User: The target is a type VII toxin-antitoxin system MntA family adenylyltransferase antitoxin from Sellimonas, possibly one domain of it.

Target sequence: MCYTIDEIREKIEDTAQKYQIQQIILFGSYAKGTATEESDIDFVVHYGENCRGLKCIEFQLGLEDVLGKEVDVVNIKQVPHYLTRDILKEGLILYDVDRTRDEIDRRNHQVLQRYTEVTRAV

Starting nanobody, numbered sequentially: QVQLVESGGGSVQAGGSLRLSCAASGVTGPILQMGWFRQAPGKQREFVAAIEIATGETYYADSVKGRFTITRDNAKNTMYLQMDSLKPEDTAVYYCNAQILEPGKLSGRYWGQGTQVTVSS

Co-folded model of the target and the binder:
Amino acid sequence: MCYTIDEIREKIEDTAQKYQIQQIILFGSYAKGTATEESDIDFVVHYGENCRGLKCIEFQLGLEDVLGKEVDVVNIKQVPHYLTRDILKEGLILYDVDRTRDEIDRRNHQVLQRYTEVTRAV
Amino acid sequence: QVQLVESGGGSVQAGGSLRLSCAASGVTGPILQMGWFRQAPGKQREFVAAIEIATGETYYADSVKGRFTITRDNAKNTMYLQMDSLKPEDTAVYYCNAQILEPGKLSGRYWGQGTQVTVSS
Repeated sequence: MCYTIDEIREKIEDTAQKYQIQQIILFGSYAKGTATEESDIDFVVHYGENCRGLKCIEFQLGLEDVLGKEVDVVNIKQVPHYLTRDILKEGLILYDVDRTRDEIDRRNHQVLQRYTEVTRAV
Repeated sequence: QVQLVESGGGSVQAGGSLRLSCAASGVTGPILQMGWFRQAPGKQREFVAAIEIATGETYYADSVKGRFTITRDNAKNTMYLQMDSLKPEDTAVYYCNAQILEPGKLSGRYWGQGTQVTVSS
């Protein structure tokens, strides 16, 4: 019932390509490993030039279709600066047209290690 | 806690008009977007209209474009949907929706309870 991070990444890829998305970041309970069956999947999205207005809504609905769950999609350009910093520190990159998979995996590994360290410290 | 309350639904004959309202309360952070979805019996919920709060930009489903107008009252966190030239296929439960940034969570998406709109031939 709860997707793994890899399952989410695989399921969203075609939709991201269809809407020419620049970057998708997983945030919230799924990124932290605290999601339940009732948790929404939270995404922060850097939209491309071709995804504006109604197409952004279509993109969100498209993600819901492929995931079979409600999602929350936030345009990174519309958030306050301090939330942007948290996203970059805590988020897991699932899709990025400007980075190789190795670069993404290395970055995500650093974030995931921080979650493991925080859990042990409690 | 955030609550959205719709009002203004009812029954009208085809060609008539209705105005829906959605009032948000318990809001502790910026509202990014407000909008309307609808669901007719036996159908999936579909997008109707939305407004981006910071820019005032509005968006409409093709099926309602030119007939429906979304507006907001900045002072009251209230959004309106003016529905003109109503058709029987507009019959549905209309749900208000808002995307709100919240401390400690990136954002939340909230739904109202729904208000029934019935358009008779």

Advisor: None of these binders has been made or tested, and all structures and binding effects are computed predictions.

User: What does the binder mutation L101K do?

Advisor: It is predicted to be strongly deleterious. L101, in CDR3, rests against target P80 and L83, whereas the lysine variant has no reliable binding pose. A charge probably suits this nonpolar patch poorly. The starting design remains the incumbent.

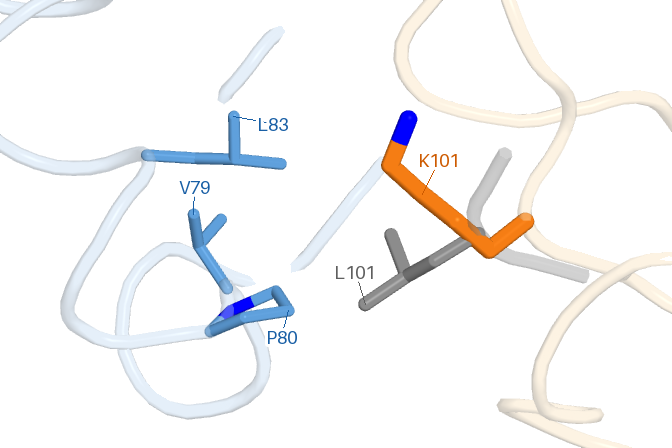
L101K beside target V79, P80 and L83, with the old side chain gray, the new one orange and target residues blue, as in all close-ups. Each close-up shows one of several predicted models, with close polar atoms joined by dashes; the text goes by what most predictions agree on, which may be fewer bonds.

User: What about Q33R, in CDR1?

Advisor: Predicted binding is stronger, making this the incumbent. Q33 has no stable target contact, but the longer arginine hydrogen-bonds to target Q60. Binder R109 trades its own bond with Q60 for a salt bridge to target E64, and binder Y59 gains contact with target L54 and I57. The benefit may come from this whole rearrangement.

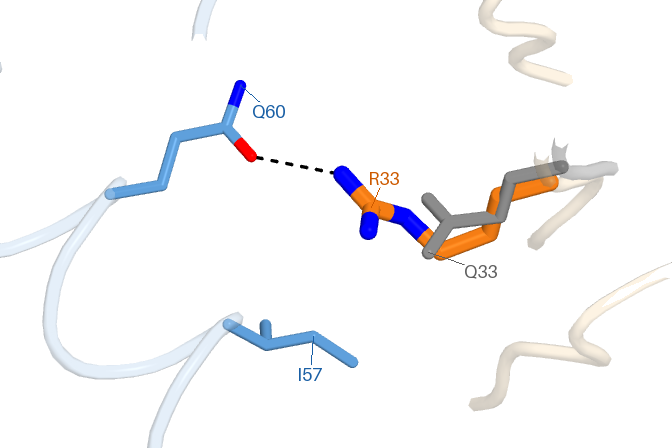
Q33R with target I57 and Q60.

User: How does L32G/Y59F/L101M compare?

Advisor: It underperforms in silico and is dropped. Glycine removes CDR1's light contact with target V74 and Q78. F59 keeps the tyrosine's partners, target G53, L54 and I57, while M101 retains target P80 and adds V74. Binder R109 leaves target D72. No single mutation can be blamed.

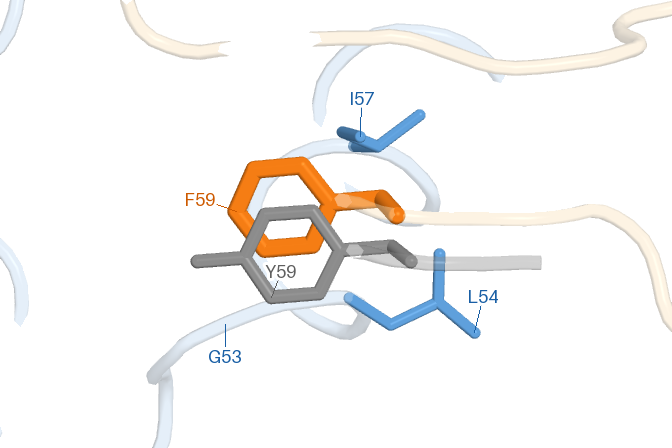
Y59F with target G53, L54 and I57.

User: And Y59V/E102L?

Advisor: Predicted affinity increases, and both mutations carry forward. In CDR2, the compact valine still meets target G53 and L54 but gives up I57. CDR3 position 102 has no lasting target contact as either residue. The contacts do not explain the gain, and neither mutation is isolated.

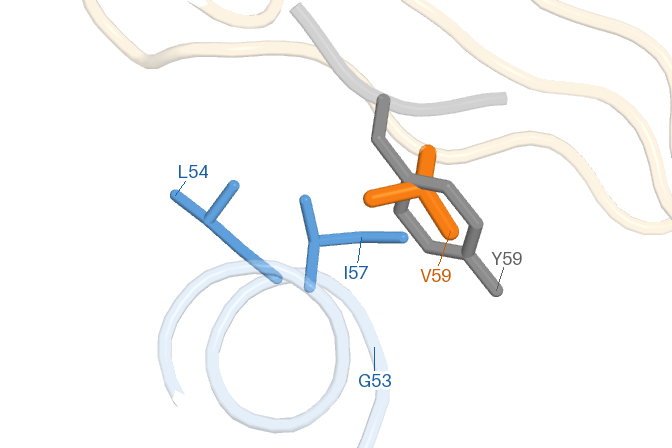
Y59V with target G53, L54 and I57.

User: What happens with I53V/G108H/R109T?

Advisor: This candidate outperforms in silico and becomes the incumbent. In CDR3, G108's backbone bond to target D72 gives way to a histidine hydrogen bond with target D40. R109 had reached target E64 and V71 and leaned on D72; T109 instead hydrogen-bonds to D72 through both backbone and side chain. Binder Q99 and S107 release D72, and binder position 53 stays out of contact. The new donors plausibly suit these aspartates, though the credit is shared.

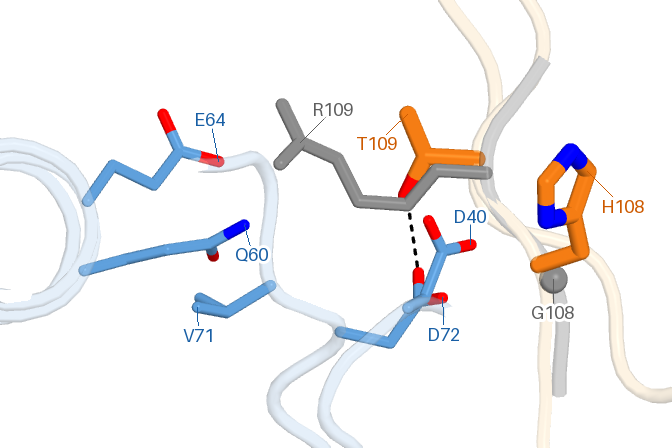
R109T and G108H with target D40, Q60, E64, V71 and D72.

User: How does E57S/V59M/S107Q fare?

Advisor: Predicted binding is much weaker, so the incumbent stays. Beforehand, binder E57 grazes target R52, V59 sits against target G53 and L54, and S107 brushes target D42, D72 and V74. The candidate has no dependable pose, leaving the cause unclear.

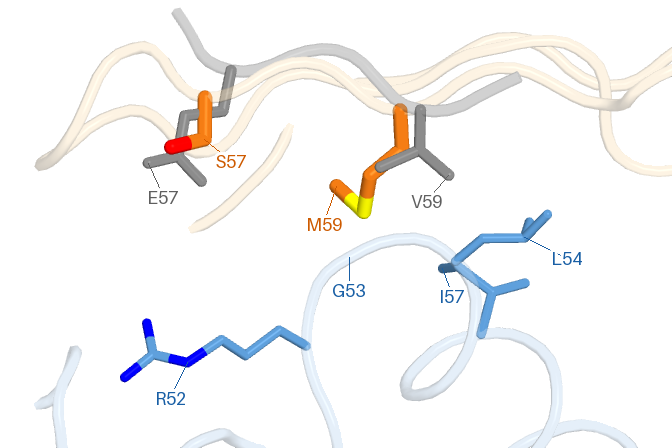
V59M and E57S with target R52, G53, L54 and I57.

User: What about H108G/T109N?

Advisor: Predicted binding is reduced, and the pair is rejected. Glycine loses the hydrogen bond to target D40, while asparagine only skims target Q60, V71 and D72, without threonine's bonds. Binder Q99 and S107 bond to D72 again, apparently without compensating. This supports histidine and threonine as a pair.

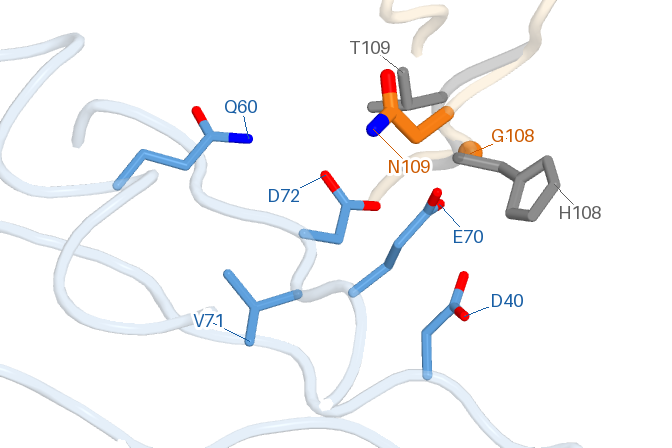
T109N and H108G with target D40, Q60, E70, V71 and D72.

User: What does L101S do?

Advisor: Predicted affinity decreases, so leucine stays. Serine exchanges packing on target P80 for a hydrogen bond to target Y82. Together with the lysine result, this suggests that nonpolar contact is worth more here than a polar group.

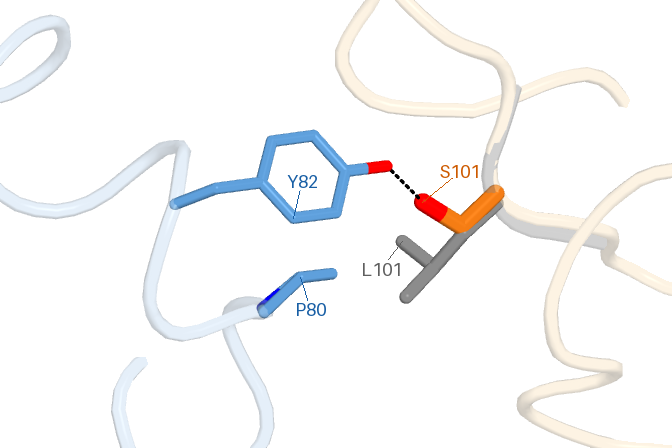
L101S with target P80 and Y82.

User: And E52L/L106G?

Advisor: The pair underperforms badly in silico and is discarded. In CDR2, L52 touches target Q78 but cannot make glutamate's hydrogen bond to it. In CDR3, L106 lies against target F27 and V74, whereas glycine only grazes target F27, G28 and D42. Binder L101 shifts from target P80 to L83, with binder P30 picking up P80 and binder P103 also meeting L83. Losing either the bond or the hydrophobic side chain could be costly.

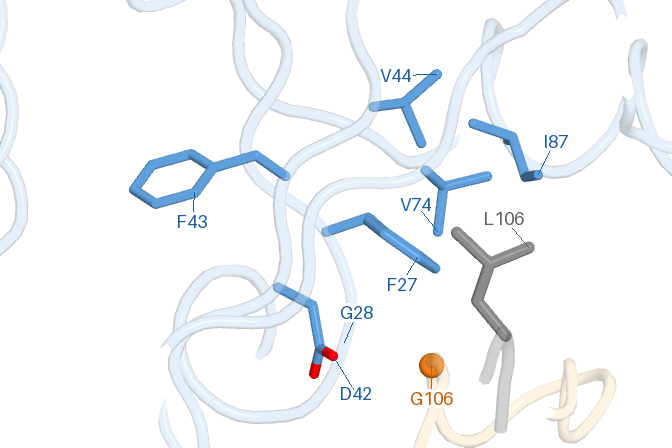
L106G with target F27, G28, D42, F43, V44, V74 and I87.

User: What about I100V?

Advisor: It is predicted to be neutral, and the incumbent is kept. Neither residue makes steady contact with the target, consistent with a small nonpolar trim mattering little. Binder R33 loses its bond to target Q60, so that bond may not be essential.

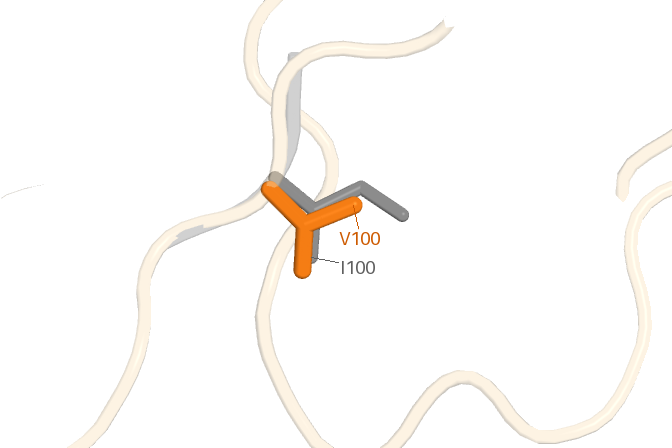
I100V, with no target residue close enough to draw.

User: How does Q99L/L106P/S107D compare?

Advisor: Predicted affinity decreases sharply, and none of these is kept. Q99 hydrogen-bonds to the backbone of target V73, in a strand; leucine packs against V74 instead. P106 abandons target F27 and V74, scarcely reaching D42. D107 puts a negative charge beside target D72, which may repel it. Binder L32 also loses target V74, while L101 gains target L83. Any of the three mutations could contribute.

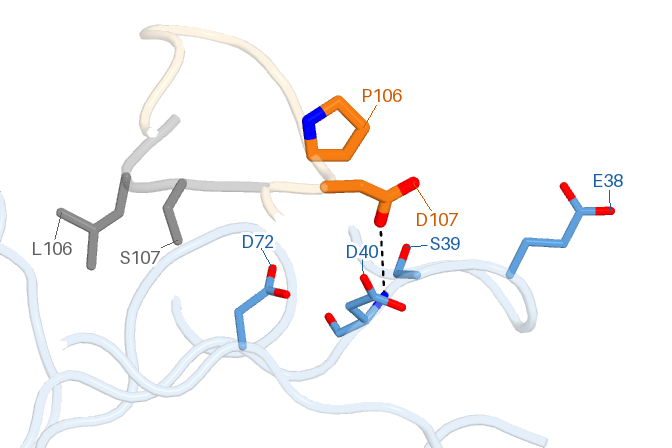
L106P and S107D with target E38, S39, D40 and D72, the old binder overlaid on the new pose.

User: What happens with L32I/V59L/S107I?

Advisor: The combination is predicted to be highly deleterious and is set aside. In the incumbent, L32 contacts target V74, V59 meets target G53 and L54, and S107 lightly touches target D42, D72 and V74. No trustworthy pose emerges afterward, so there are no new contacts to interpret.

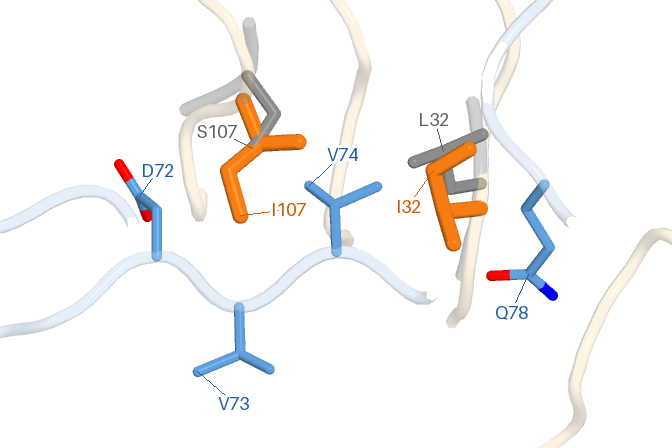
S107I and L32I with target D72, V73, V74 and Q78.

User: And L106Y/S107G?

Advisor: Predicted binding is far weaker, leaving the incumbent in place. Tyrosine keeps target F27 but loses V74, as does binder L32. G107, like the serine, only brushes the target. The larger ring may fit the F27/V74 patch less well than leucine, though glycine could also loosen the loop.

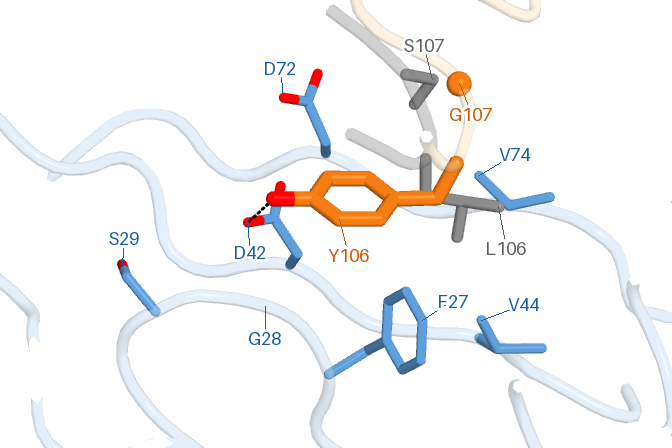
L106Y and S107G with target F27, G28, S29, D42, V44, D72 and V74.

User: What about E57Y/L106Y?

Advisor: This candidate also underperforms by a wide margin in silico and is dropped. Y57 replaces a faint contact with target R52 by packing on G53. Y106 touches target F27, L83 and D86 but again misses V74. That recurring loss points toward leucine at 106, although the tyrosine never appears alone.

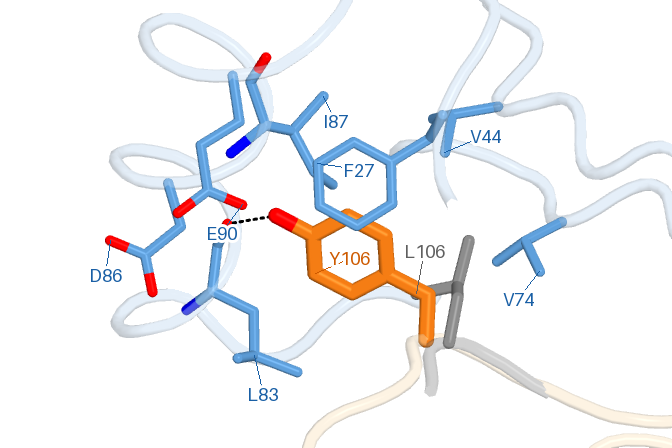
L106Y with target F27, V44, V74, L83, D86, I87 and E90.

User: What does L32R do?

Advisor: Predicted binding is greatly reduced, so L32 is retained. Arginine leaves target V74 to lie against Q78. Binder R33 loses its bond to target Q60, and T109 its backbone bond to target D72. A long, charged residue here seems to sacrifice hydrophobic contact and unsettle other parts of the interface.

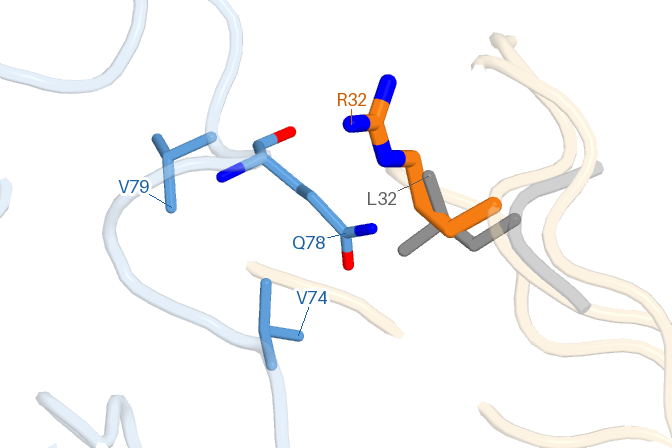
L32R with target V74, Q78 and V79.

User: How does V59L fare alone?

Advisor: Predicted affinity decreases steeply, and valine stays. Leucine moves off target G53 onto helix residues L54, I57 and E58. Binder framework residue F47 slides from target L54 to L61, while binder L32 gains target Q78 and binder E57 gains target G53. The binder appears to sit differently despite the conservative swap. Size alone is an unlikely explanation, since earlier incumbents accommodate tyrosine here.

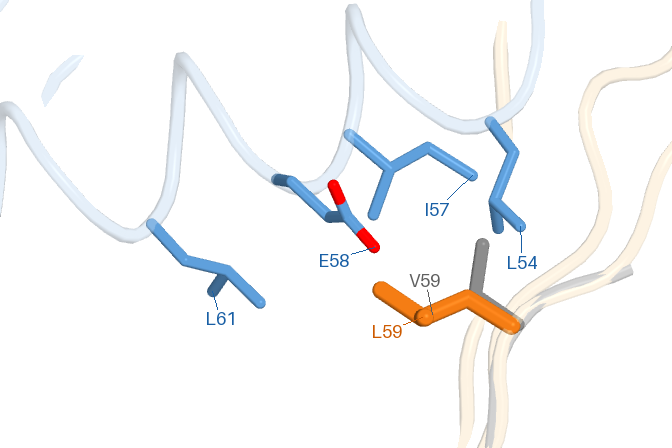
V59L with target L54, I57, E58 and L61, the old binder overlaid on the new pose.

User: And E57D/V59Y/T109R?

Advisor: Predicted binding is weaker, so the incumbent holds. D57 loses the slight contact with target R52, and Y59 adds target I57. R109 touches target Q60, forms a salt bridge with E64 and bonds to V71's backbone; it keeps its own backbone bond to D72 but lacks threonine's side-chain bond. Binder W111 gains target E70. These added contacts do not account for the decline.

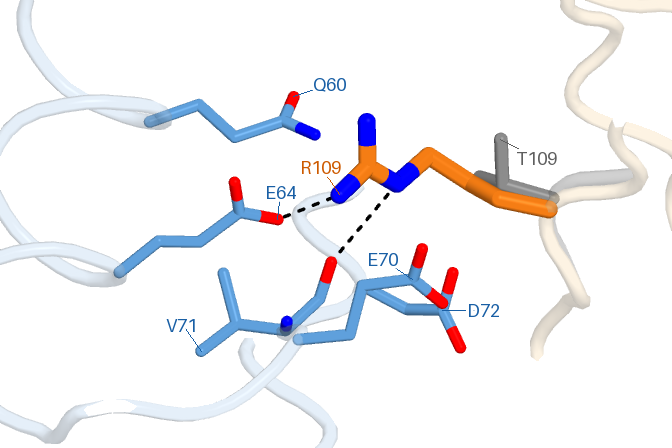
T109R with target Q60, E64, E70, V71 and D72.

User: What about V59Y/H108G?

Advisor: The pair is predicted to be strongly deleterious and is not adopted. Y59 contacts target G53 but loses L54. G108 gives up the bond to target D40 and merely grazes D72, while binder R33 loses its bond to target Q60. Both reversions remove contacts, so either may be responsible.

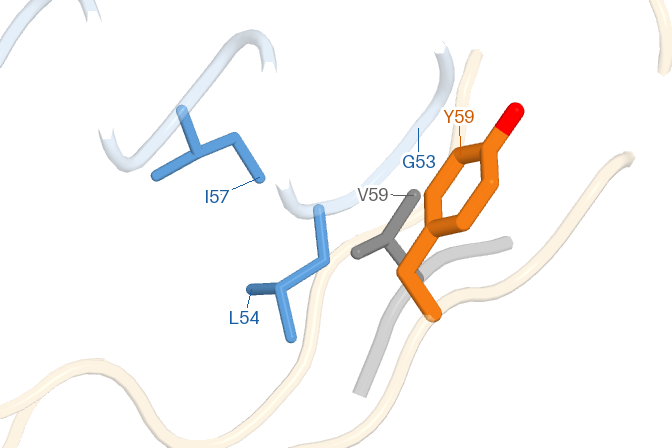
V59Y with target G53, L54 and I57.

User: Which design comes out best, and what does this target want?

Advisor: The best is the incumbent carrying Q33R/I53V/Y59V/E102L/G108H/R109T. Its predicted binding is much stronger than the starting design's, with moderate confidence in the modelled interface.

Final sequence: QVQLVESGGGSVQAGGSLRLSCAASGVTGPILRMGWFRQAPGKQREFVAAIEVATGETVYADSVKGRFTITRDNAKNTMYLQMDSLKPEDTAVYYCNAQILLPGKLSHTYWGQGTQVTVSS

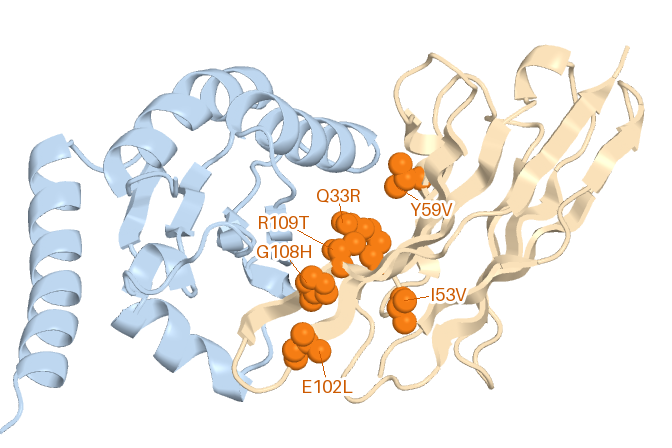
The final complex, with the target pale blue, the binder pale orange and side chains that differ from the start as orange spheres.

The predictions favor leucines on the target's nonpolar surface: binder L32 against V74, L101 against P80 and L106 against F27 and V74. At the target helix bearing L54, I57 and Q60, they favor binder R33 reaching Q60 and compact V59 beside L54, with F47 retained against L54 and I57.

The target's aspartates appear to want hydrogen-bond donors and positive charge: binder H108 and K105 at D40, and T109 at D72. Binder Q99 bonds to target V73's backbone and E52 to target Q78. Support for these polar residues comes from combined mutations or, for K105, from the modelled structure alone.

The predictions argue against arginine at binder position 32, lysine or serine at 101, and leucine at 59. Less directly, they disfavor glycine, proline or tyrosine at 106, and giving up the donors at 108 and 109.